# Designing a minibinder against an Acinetobacter cupin domain protein

Target, a cupin domain protein from Acinetobacter: MTTENFDGNTVFDKGITSEEFAVFFTGTSYRSDLSTDPVEISNITFSPSARTKWHYHHTAEILLITGGTGWHQEDGQPAQRIQAGDVINVKAGTKHWHGASKDNWLSHIAITVPGENTATDIFDDVSDEEYNQLA

Starting binder: MSRDERLDVLAEEAAKLVESMSDEELDELLEAIAEISQQARQLFKMRDFIKTLPPDKKRKFMKIIGIVIVYALKQALKR

Predicted complex (target, then binder):
Amino acid sequence: MTTENFDGNTVFDKGITSEEFAVFFTGTSYRSDLSTDPVEISNITFSPSARTKWHYHHTAEILLITGGTGWHQEDGQPAQRIQAGDVINVKAGTKHWHGASKDNWLSHIAITVPGENTATDIFDDVSDEEYNQLA
Amino acid sequence: MSRDERLDVLAEEAAKLVESMSDEELDELLEAIAEISQQARQLFKMRDFIKTLPPDKKRKFMKIIGIVIVYALKQALKR
Repeated sequence: MTTENFDGNTVFDKGITSEEFAVFFTGTSYRSDLSTDPVEISNITFSPSARTKWHYHHTAEILLITGGTGWHQEDGQPAQRIQAGDVINVKAGTKHWHGASKDNWLSHIAITVPGENTATDIFDDVSDEEYNQLA
Repeated sequence: MSRDERLDVLAEEAAKLVESMSDEELDELLEAIAEISQQARQLFKMRDFIKTLPPDKKRKFMKIIGIVIVYALKQALKR
């Protein structure tokens, strides 16, 4: 596999990265804010092996996977392979992580269900050792 | 109940709500409708991608878009 098409998401622009955004991730990930009002909707794109830290939101979050392949894991559950066409509904307060597979990028829409507190609580990294055990 | 019958019921309930609104509340509703139209257009950019999906996944994506539109209206009206 070549690396020249890491921005394989043609539905929405890959966007940019920033120091503020990068603290949530291992590896390189990009954000494009599609709309912030009245509902927060963004596109997130992960380069191969890039992934979030363990985290949760105080409201539900809906992920619409539009490109590539990757992993989603909720605390206490096995990691699940995810791919374009999957819908993931993460209930409020559910500790989880997600990111791209080793061999491909991942792109998804993130929809933050409105609520009083939409902040994200961040926990540990998903170590290379833990990540590399996935198939 | 057919889709048209369900839409008629929704329209009657919406009309009753509008009739009960103050001028200020109505102005806020009209602004909210304008705002959600912009979000709906952004989400509609997924249309061609959604058409490539198997029927069960297509249905899931379309349902989420509909739910987000409802949340957007509710959120805009809270302001």

All structures and binding effects here are computed predictions, not experimental findings.

1. The first mutant carries E35→M, M46→R, I64→V and V68→A. In the starting binder, E35 grazes target P38, M46 on helix 3 lies against target F12 and L64, and on helix 4, I64 meets target I62 and L64 while V68 meets target I111. Should this mutant be a priority to make? No, predicted binding falls sharply, and the starting design stays. No reliable binding pose emerges. Putting a charge on a hydrophobic patch while shortening nearby nonpolar side chains probably spoils the packing, though no swap can be blamed individually.

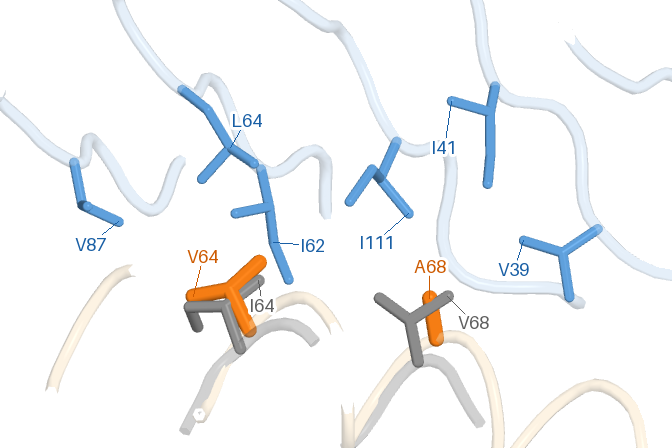
I64→V and V68→A near target I62, L64 and I111, with old side chains gray, new ones orange and target residues blue. Dashes in these pictures mark polar contacts in a single prediction; the description keeps to bonds found in a majority of the models.

2. Assume Q38→P and Q39→S are introduced at the start of helix 3. Binder Q38 has no lasting contact, while Q39 hydrogen-bonds to target S35 and the backbone of D37 and V39. Is binding predicted to drop? No, it is predicted to rise, and both swaps are carried forward. Binder P38 rests on target D37. S39 keeps those hydrogen-bond partners and adds bonds through its own backbone to target S35 and D37. Proline often suits a helix's first turn, and the shorter serine may let the backbones draw closer.

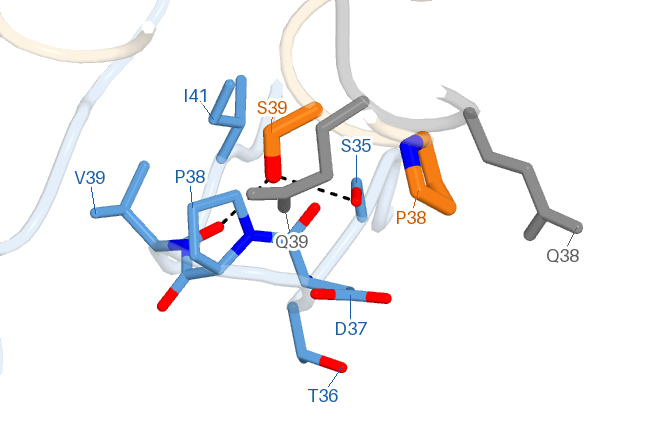
Q38→P and Q39→S beside target residues S35 to V39 and I41.

3. Consider S37→M, P38→L, M46→D and A72→F. Binder S37, in a loop, brushes target D37 and P38; binder P38 touches target D37; M46 contacts target V11, F12, L64 and I109; and A72 on helix 4 touches target P38. Would you expect these swaps to destabilise the complex? Yes, it is likely destabilised, and mutant 2 remains the best design so far. The binder docks differently, with F72 against target L64, I65 and G85 to V87, and the other new residues disengaged. Aspartate is plausibly a poor match for the hydrophobic patch that M46 covered.

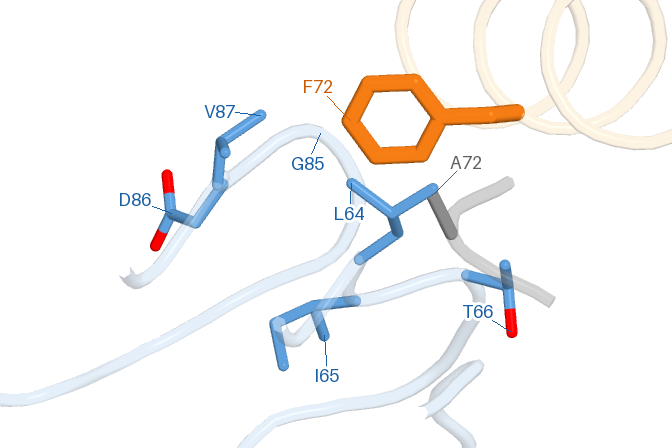
A72→F near target L64, I65 and G85 to V87, with the old binder laid onto the new pose.

4. The next swaps are K57→I and R79→L. Binder K57 on helix 4 touches target G85 and forms a salt bridge with D86, while the terminal R79 pairs with target D37. Should this mutant bind worse than the best design so far? Yes, it is predicted to bind far worse, and is dropped. The model cannot place it with confidence. Neither nonpolar replacement can pair with an aspartate, so losing the salt bridges at opposite ends of the interface is a likely cause.

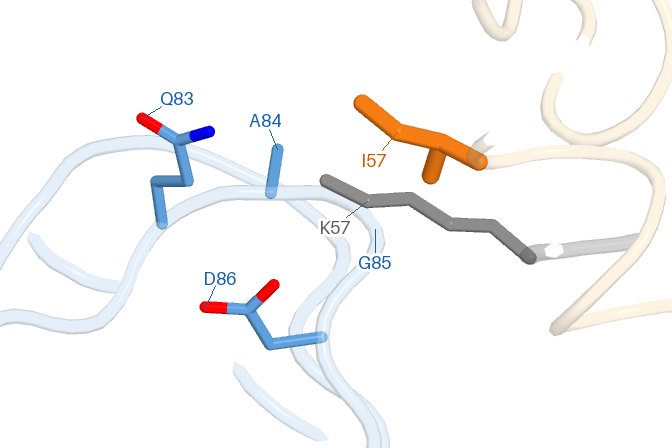
K57→I near target Q83 to D86, with the mutant laid onto the earlier design's pose.

5. Take K57→V, F61→L, I64→A and A72→Y, all on helix 4. Binder K57 pairs with target D86, F61 covers target L64, G85 and V87, I64 meets target I62, L64 and V87, and A72 touches target P38. Does this mutant deserve priority? No, predicted binding falls steeply, so it is set aside. No dependable pose is found. Removing a salt bridge while shrinking side chains over the target's hydrophobic strands probably costs too much, and the tyrosine's part is unknown.

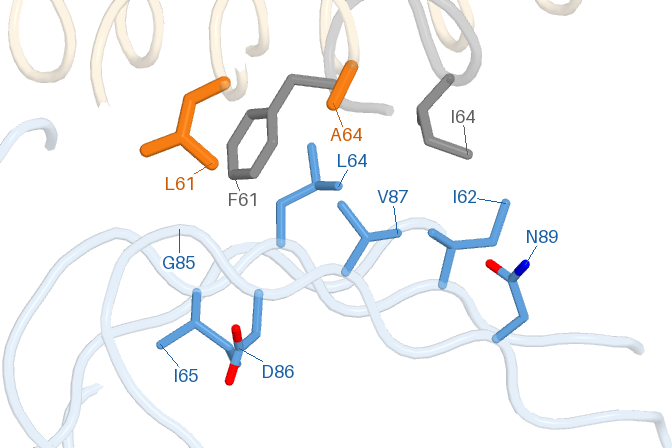
I64→A and F61→L near target I62, L64 and V87, with the mutant laid onto the earlier design's pose.

6. Suppose helix 3 receives Q42→I and F49→T. Binder Q42 lies against target L34 and hydrogen-bonds to its backbone, and F49 contacts target V11, T66, A84 and G85. Is binding predicted to drop? Yes, heavily, and neither swap is kept. The docking becomes uncertain. Isoleucine's side chain cannot make that hydrogen bond, and threonine offers much less surface than phenylalanine; either could be responsible.

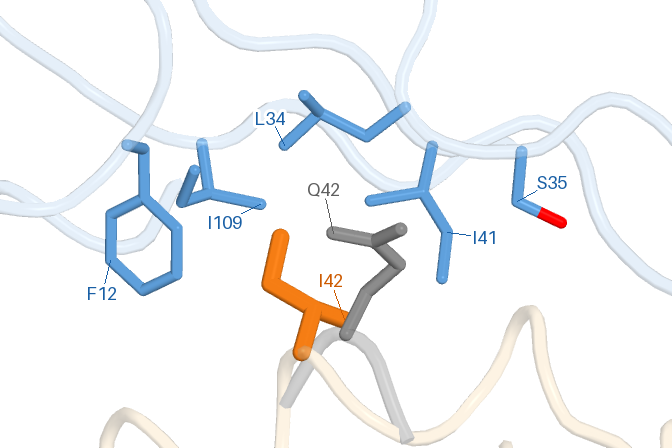
Q42→I near target F12, L34, S35 and I41.

7. This mutant pairs S37→A with F61→L. Binder S37 only skims target D37 and P38, whereas F61 sits over target L64, G85 and V87. Would you expect a less stable complex? Yes, it is likely much less stable, and mutant 2 stands. No convincing pose appears. Leucine may cover the patch less well than a flat ring, although serine could also matter by capping the start of helix 3.

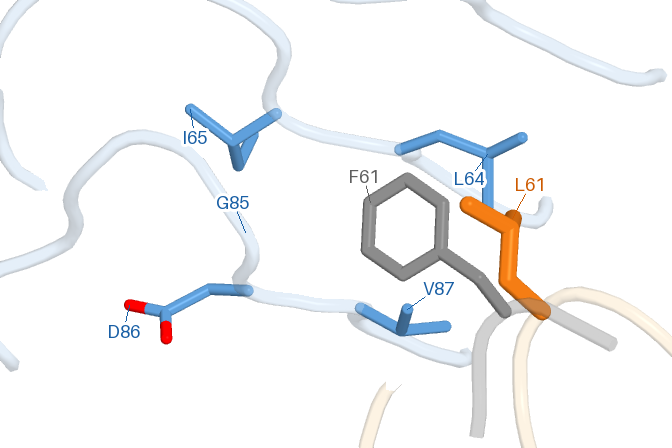
F61→L near target L64, G85 and V87.

8. Now try F61→W and A72→I, where binder F61 contacts target L64, G85 and V87, and A72 contacts target P38. Should this mutant bind worse than the best design so far? No, it is predicted to bind better, and both swaps are carried forward. W61 retains the ring's contacts and adds a hydrogen bond to the backbone of target G85, while I72 touches target V39 as well as P38. The indole's polar NH and isoleucine's extra surface both plausibly contribute.

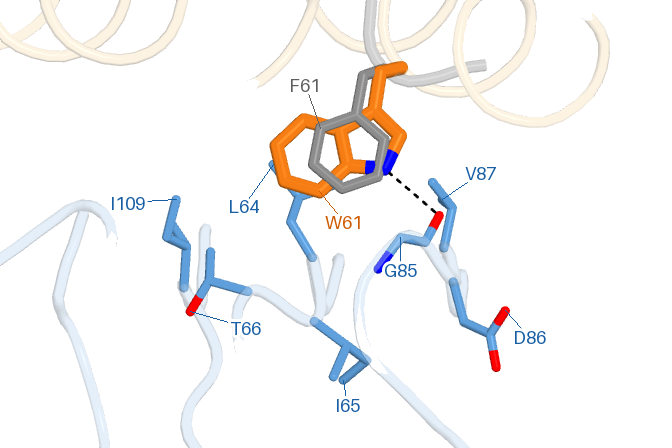
F61→W near target L64, G85, V87 and I109.

9. Consider K57→M with Y71→D. Binder K57 now hydrogen-bonds to the backbone of target A84 besides pairing with D86, and Y71 on helix 4 rests against target V113 and P114. Is this one to prioritize? No, predicted binding falls a long way, leaving mutant 8 the best design so far. The model settles on no trustworthy pose. Methionine resembles lysine in length but lacks its charge, and aspartate probably suits the nonpolar valine and proline poorly.

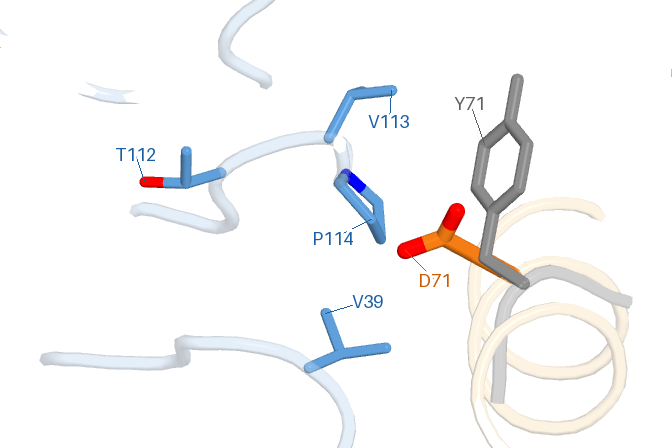
Y71→D near target V113 and P114, with the mutant laid onto the earlier design's pose.

10. Assume K74→A is introduced alone on helix 4, where the binder's lysine has no persistent contact with the target. Is binding predicted to drop? No, it is predicted to rise, and the swap is carried forward. Alanine does not engage the target either, so contacts do not explain the gain. Its preference for helices might steady the binder.

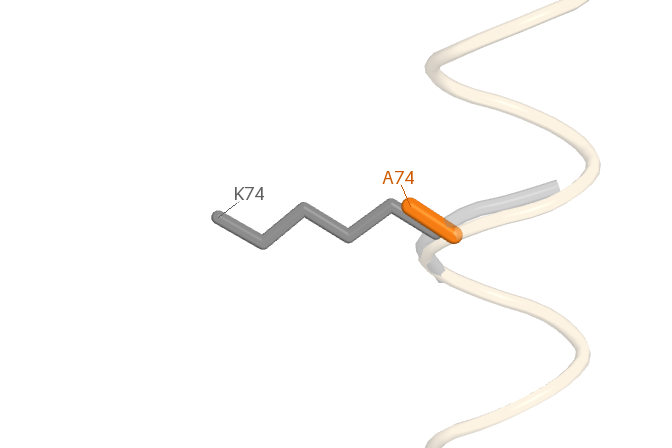
K74→A, with no target residue close enough to be drawn.

11. The single swap F49→H changes a binder ring that lies against target V11 and T66. Would you expect it to destabilise the complex? Yes, the complex is likely strongly destabilised, so F49 stays. H49 touches only target V11, the pose shifts, and binder S39 loses backbone hydrogen bonds with target D37 and V39. The smaller, more polar ring seems to anchor this end poorly, with effects reaching along helix 3.

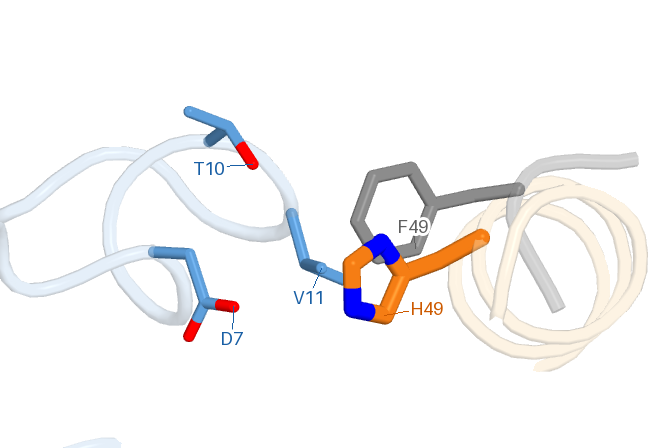
F49→H near target D7, T10 and V11, with the old binder laid onto the new pose.

12. Y71→H changes the binder ring that contacts target V113 and P114. Should this mutant bind worse than the best design so far? No, it is predicted to bind about as well, and Y71 is retained. Histidine keeps the same partners, which suggests that this target loop accepts a smaller ring and does not need tyrosine's hydroxyl.

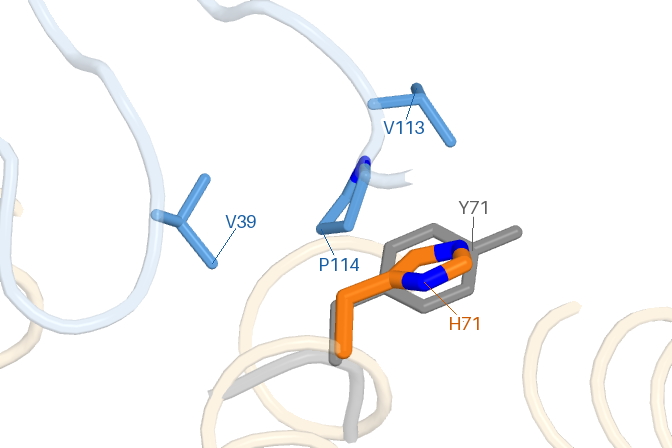
Y71→H near target V39, V113 and P114.

13. Take V9→I, F44→Y, M62→K and Q75→E, on helices 1, 3, 4 and 4 respectively. Only binder Q75 regularly touches the target, at P38 and P114. Should this mutant get priority? Yes, predicted binding rises, and all four swaps are carried forward. E75 meets the same target prolines and the others stay out of contact, so the contacts leave the gain unexplained. An effect on the binder's own fold is possible.

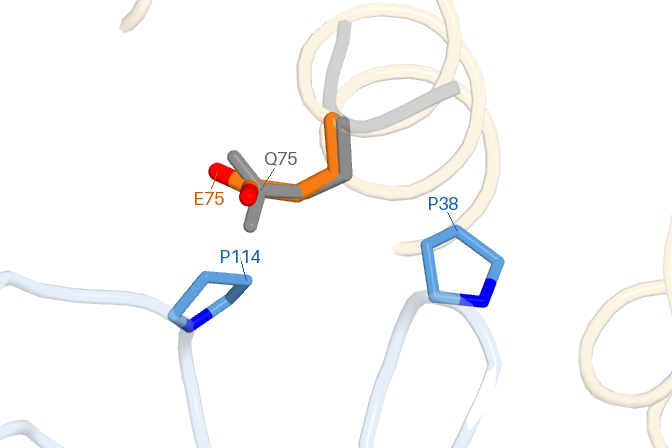
Q75→E near target P38 and P114.

14. Suppose F49→P, L53→Y, W61→Y and A76→R are introduced. Binder F49 contacts target V11 and T66, and W61 covers target L64, G85, V87 and I109, bonding to G85's backbone. Binder L53, in a loop, and A76, on helix 4, graze target G85 and P38 respectively. Is binding predicted to drop? Yes, greatly, and mutant 13 remains the best design so far. Y53 and R76 make fuller contact, but P49 loses target T66, and Y61 loses target I109 and bonds to the backbone of target I65 instead. Proline may also distort helix 3, as binder Q42 and M46 shed contacts.

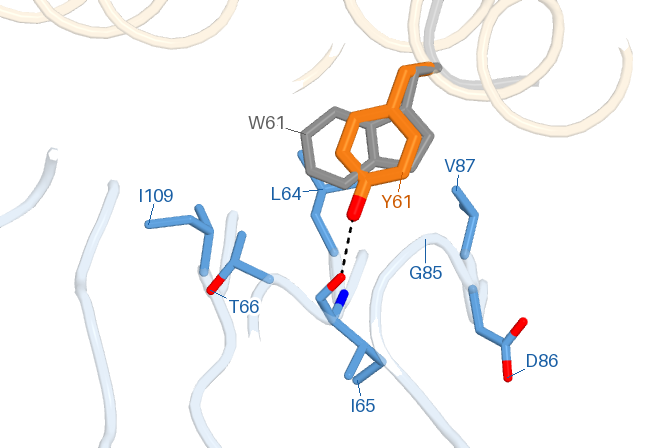
W61→Y near target L64, I65, G85, V87 and I109.

15. This mutant has F49→M, L53→D, Y71→L and A76→L. Binder F49 meets target V11 and T66, Y71 meets target V113 and P114, and L53 and A76 lightly touch target G85 and P38. Would you expect a less stable complex? Yes, likely far less stable, so it is discarded. M49 and L71 keep their partners, M49 adds target F12, and L76 settles against target P38. However, D53 disengages, and binder K57 loses its salt bridge with target D86. The new negative charge nearby may disrupt that pairing, though this is not tested separately.

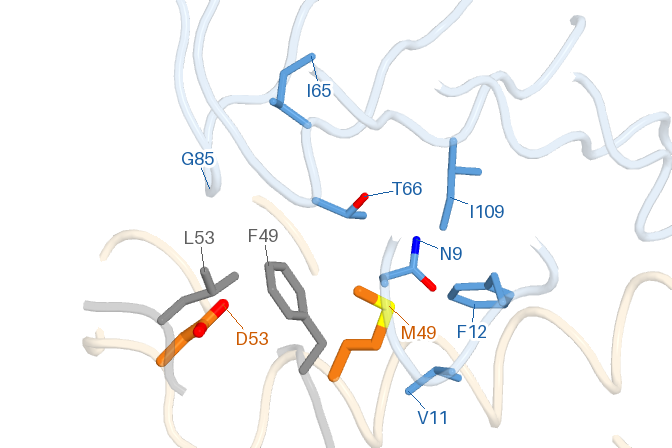
F49→M and L53→D near target V11, F12, T66 and G85.

16. Next come Q42→V and I72→R. Binder Q42 contacts target F12, L34 and I41 and bonds to L34's backbone, while I72 lies against target P38 and V39. Should this mutant bind worse than the best design so far? Yes, far worse by prediction, and it is not kept. V42 loses the hydrogen bond and target F12. R72 keeps its partners, but binder S39 loses backbone bonds with target D37 and V39. Either the missing amide or the bulky charged arginine could unsettle this polar network.

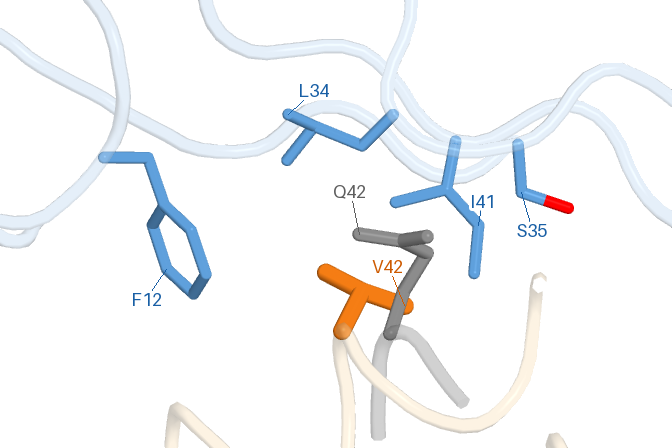
Q42→V near target F12, L34, S35 and I41.

17. Consider M46→Y and K57→L. Binder M46 contacts target F12 and I109, and K57 engages target A84, G85 and D86. Is this mutant worth prioritizing? No, predicted binding falls sharply, and the best design so far is unchanged. No credible pose emerges. Leucine cannot form the salt bridge, and a rigid tyrosine may not fit where flexible methionine does.

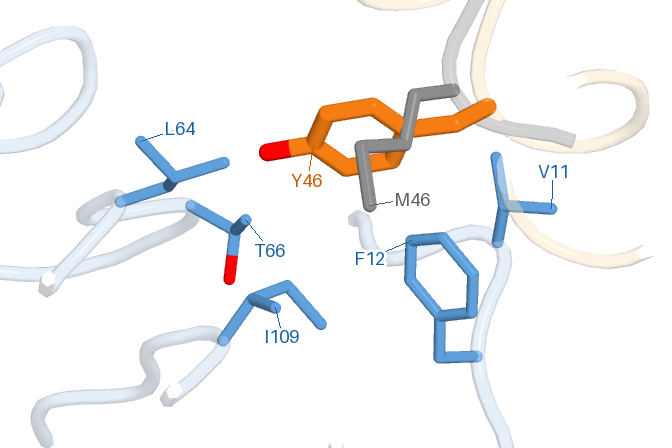
M46→Y near target V11, F12, L64 and I109.

18. Assume F49→E is introduced alone, replacing the binder ring against target V11 and T66. Is binding predicted to drop? Yes, by a wide margin, so F49 stays. E49 merely brushes target N9, V11, F12 and T66, while binder Q42 loses target F12 and I41, and M46 loses target I109. As with histidine, a more polar residue here appears to loosen the rest of helix 3.

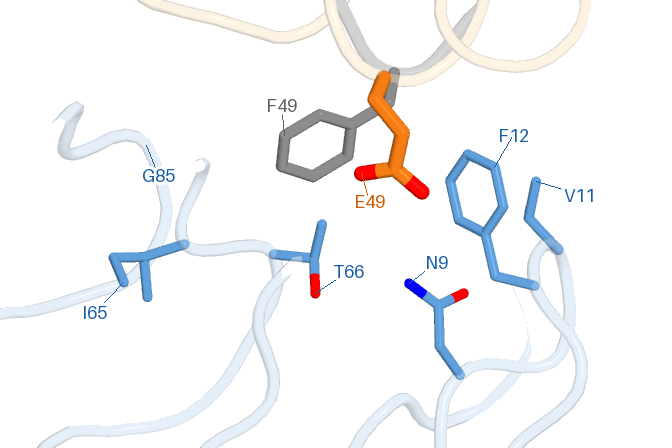
F49→E near target N9, V11, F12 and T66.

The best design overall is mutant 13, predicted to bind far better than the start. It carries V9→I, Q38→P, Q39→S, F44→Y, F61→W, M62→K, A72→I, K74→A and Q75→E.

Final binder: MSRDERLDILAEEAAKLVESMSDEELDELLEAIAEISPSARQLYKMRDFIKTLPPDKKRKWKKIIGIVIVYILAEALKR

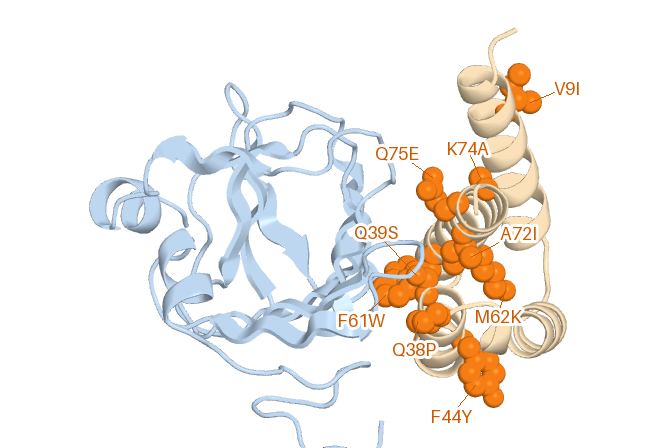
The final complex, with the target pale blue, the binder pale orange and side chains that differ from the start as orange spheres.

For this target, the predictions favor a hydrophobic centre on binder helices 3 and 4. It has methionine at 46 against target F12 and I109, phenylalanine at 49 against target V11 and T66, and tryptophan at 61 over target L64 and V87, bonding to G85. Binder I64, V68 and I72 extend the nonpolar face toward the target's P38 loop, and either tyrosine or histidine serves at 71.

Around this centre, they favor proline at binder position 38, serine at 39 and glutamine at 42, the latter two bonding to the target backbone between L34 and V39. Binder K57 and R79 pair with target D86 and D37.

The clearest swaps to avoid are histidine and glutamate at 49, each tested alone. The predictions also disfavor mutants that remove K57's charge, replace M46 or Q42, or shrink 61 or 64, although those swaps always come with others.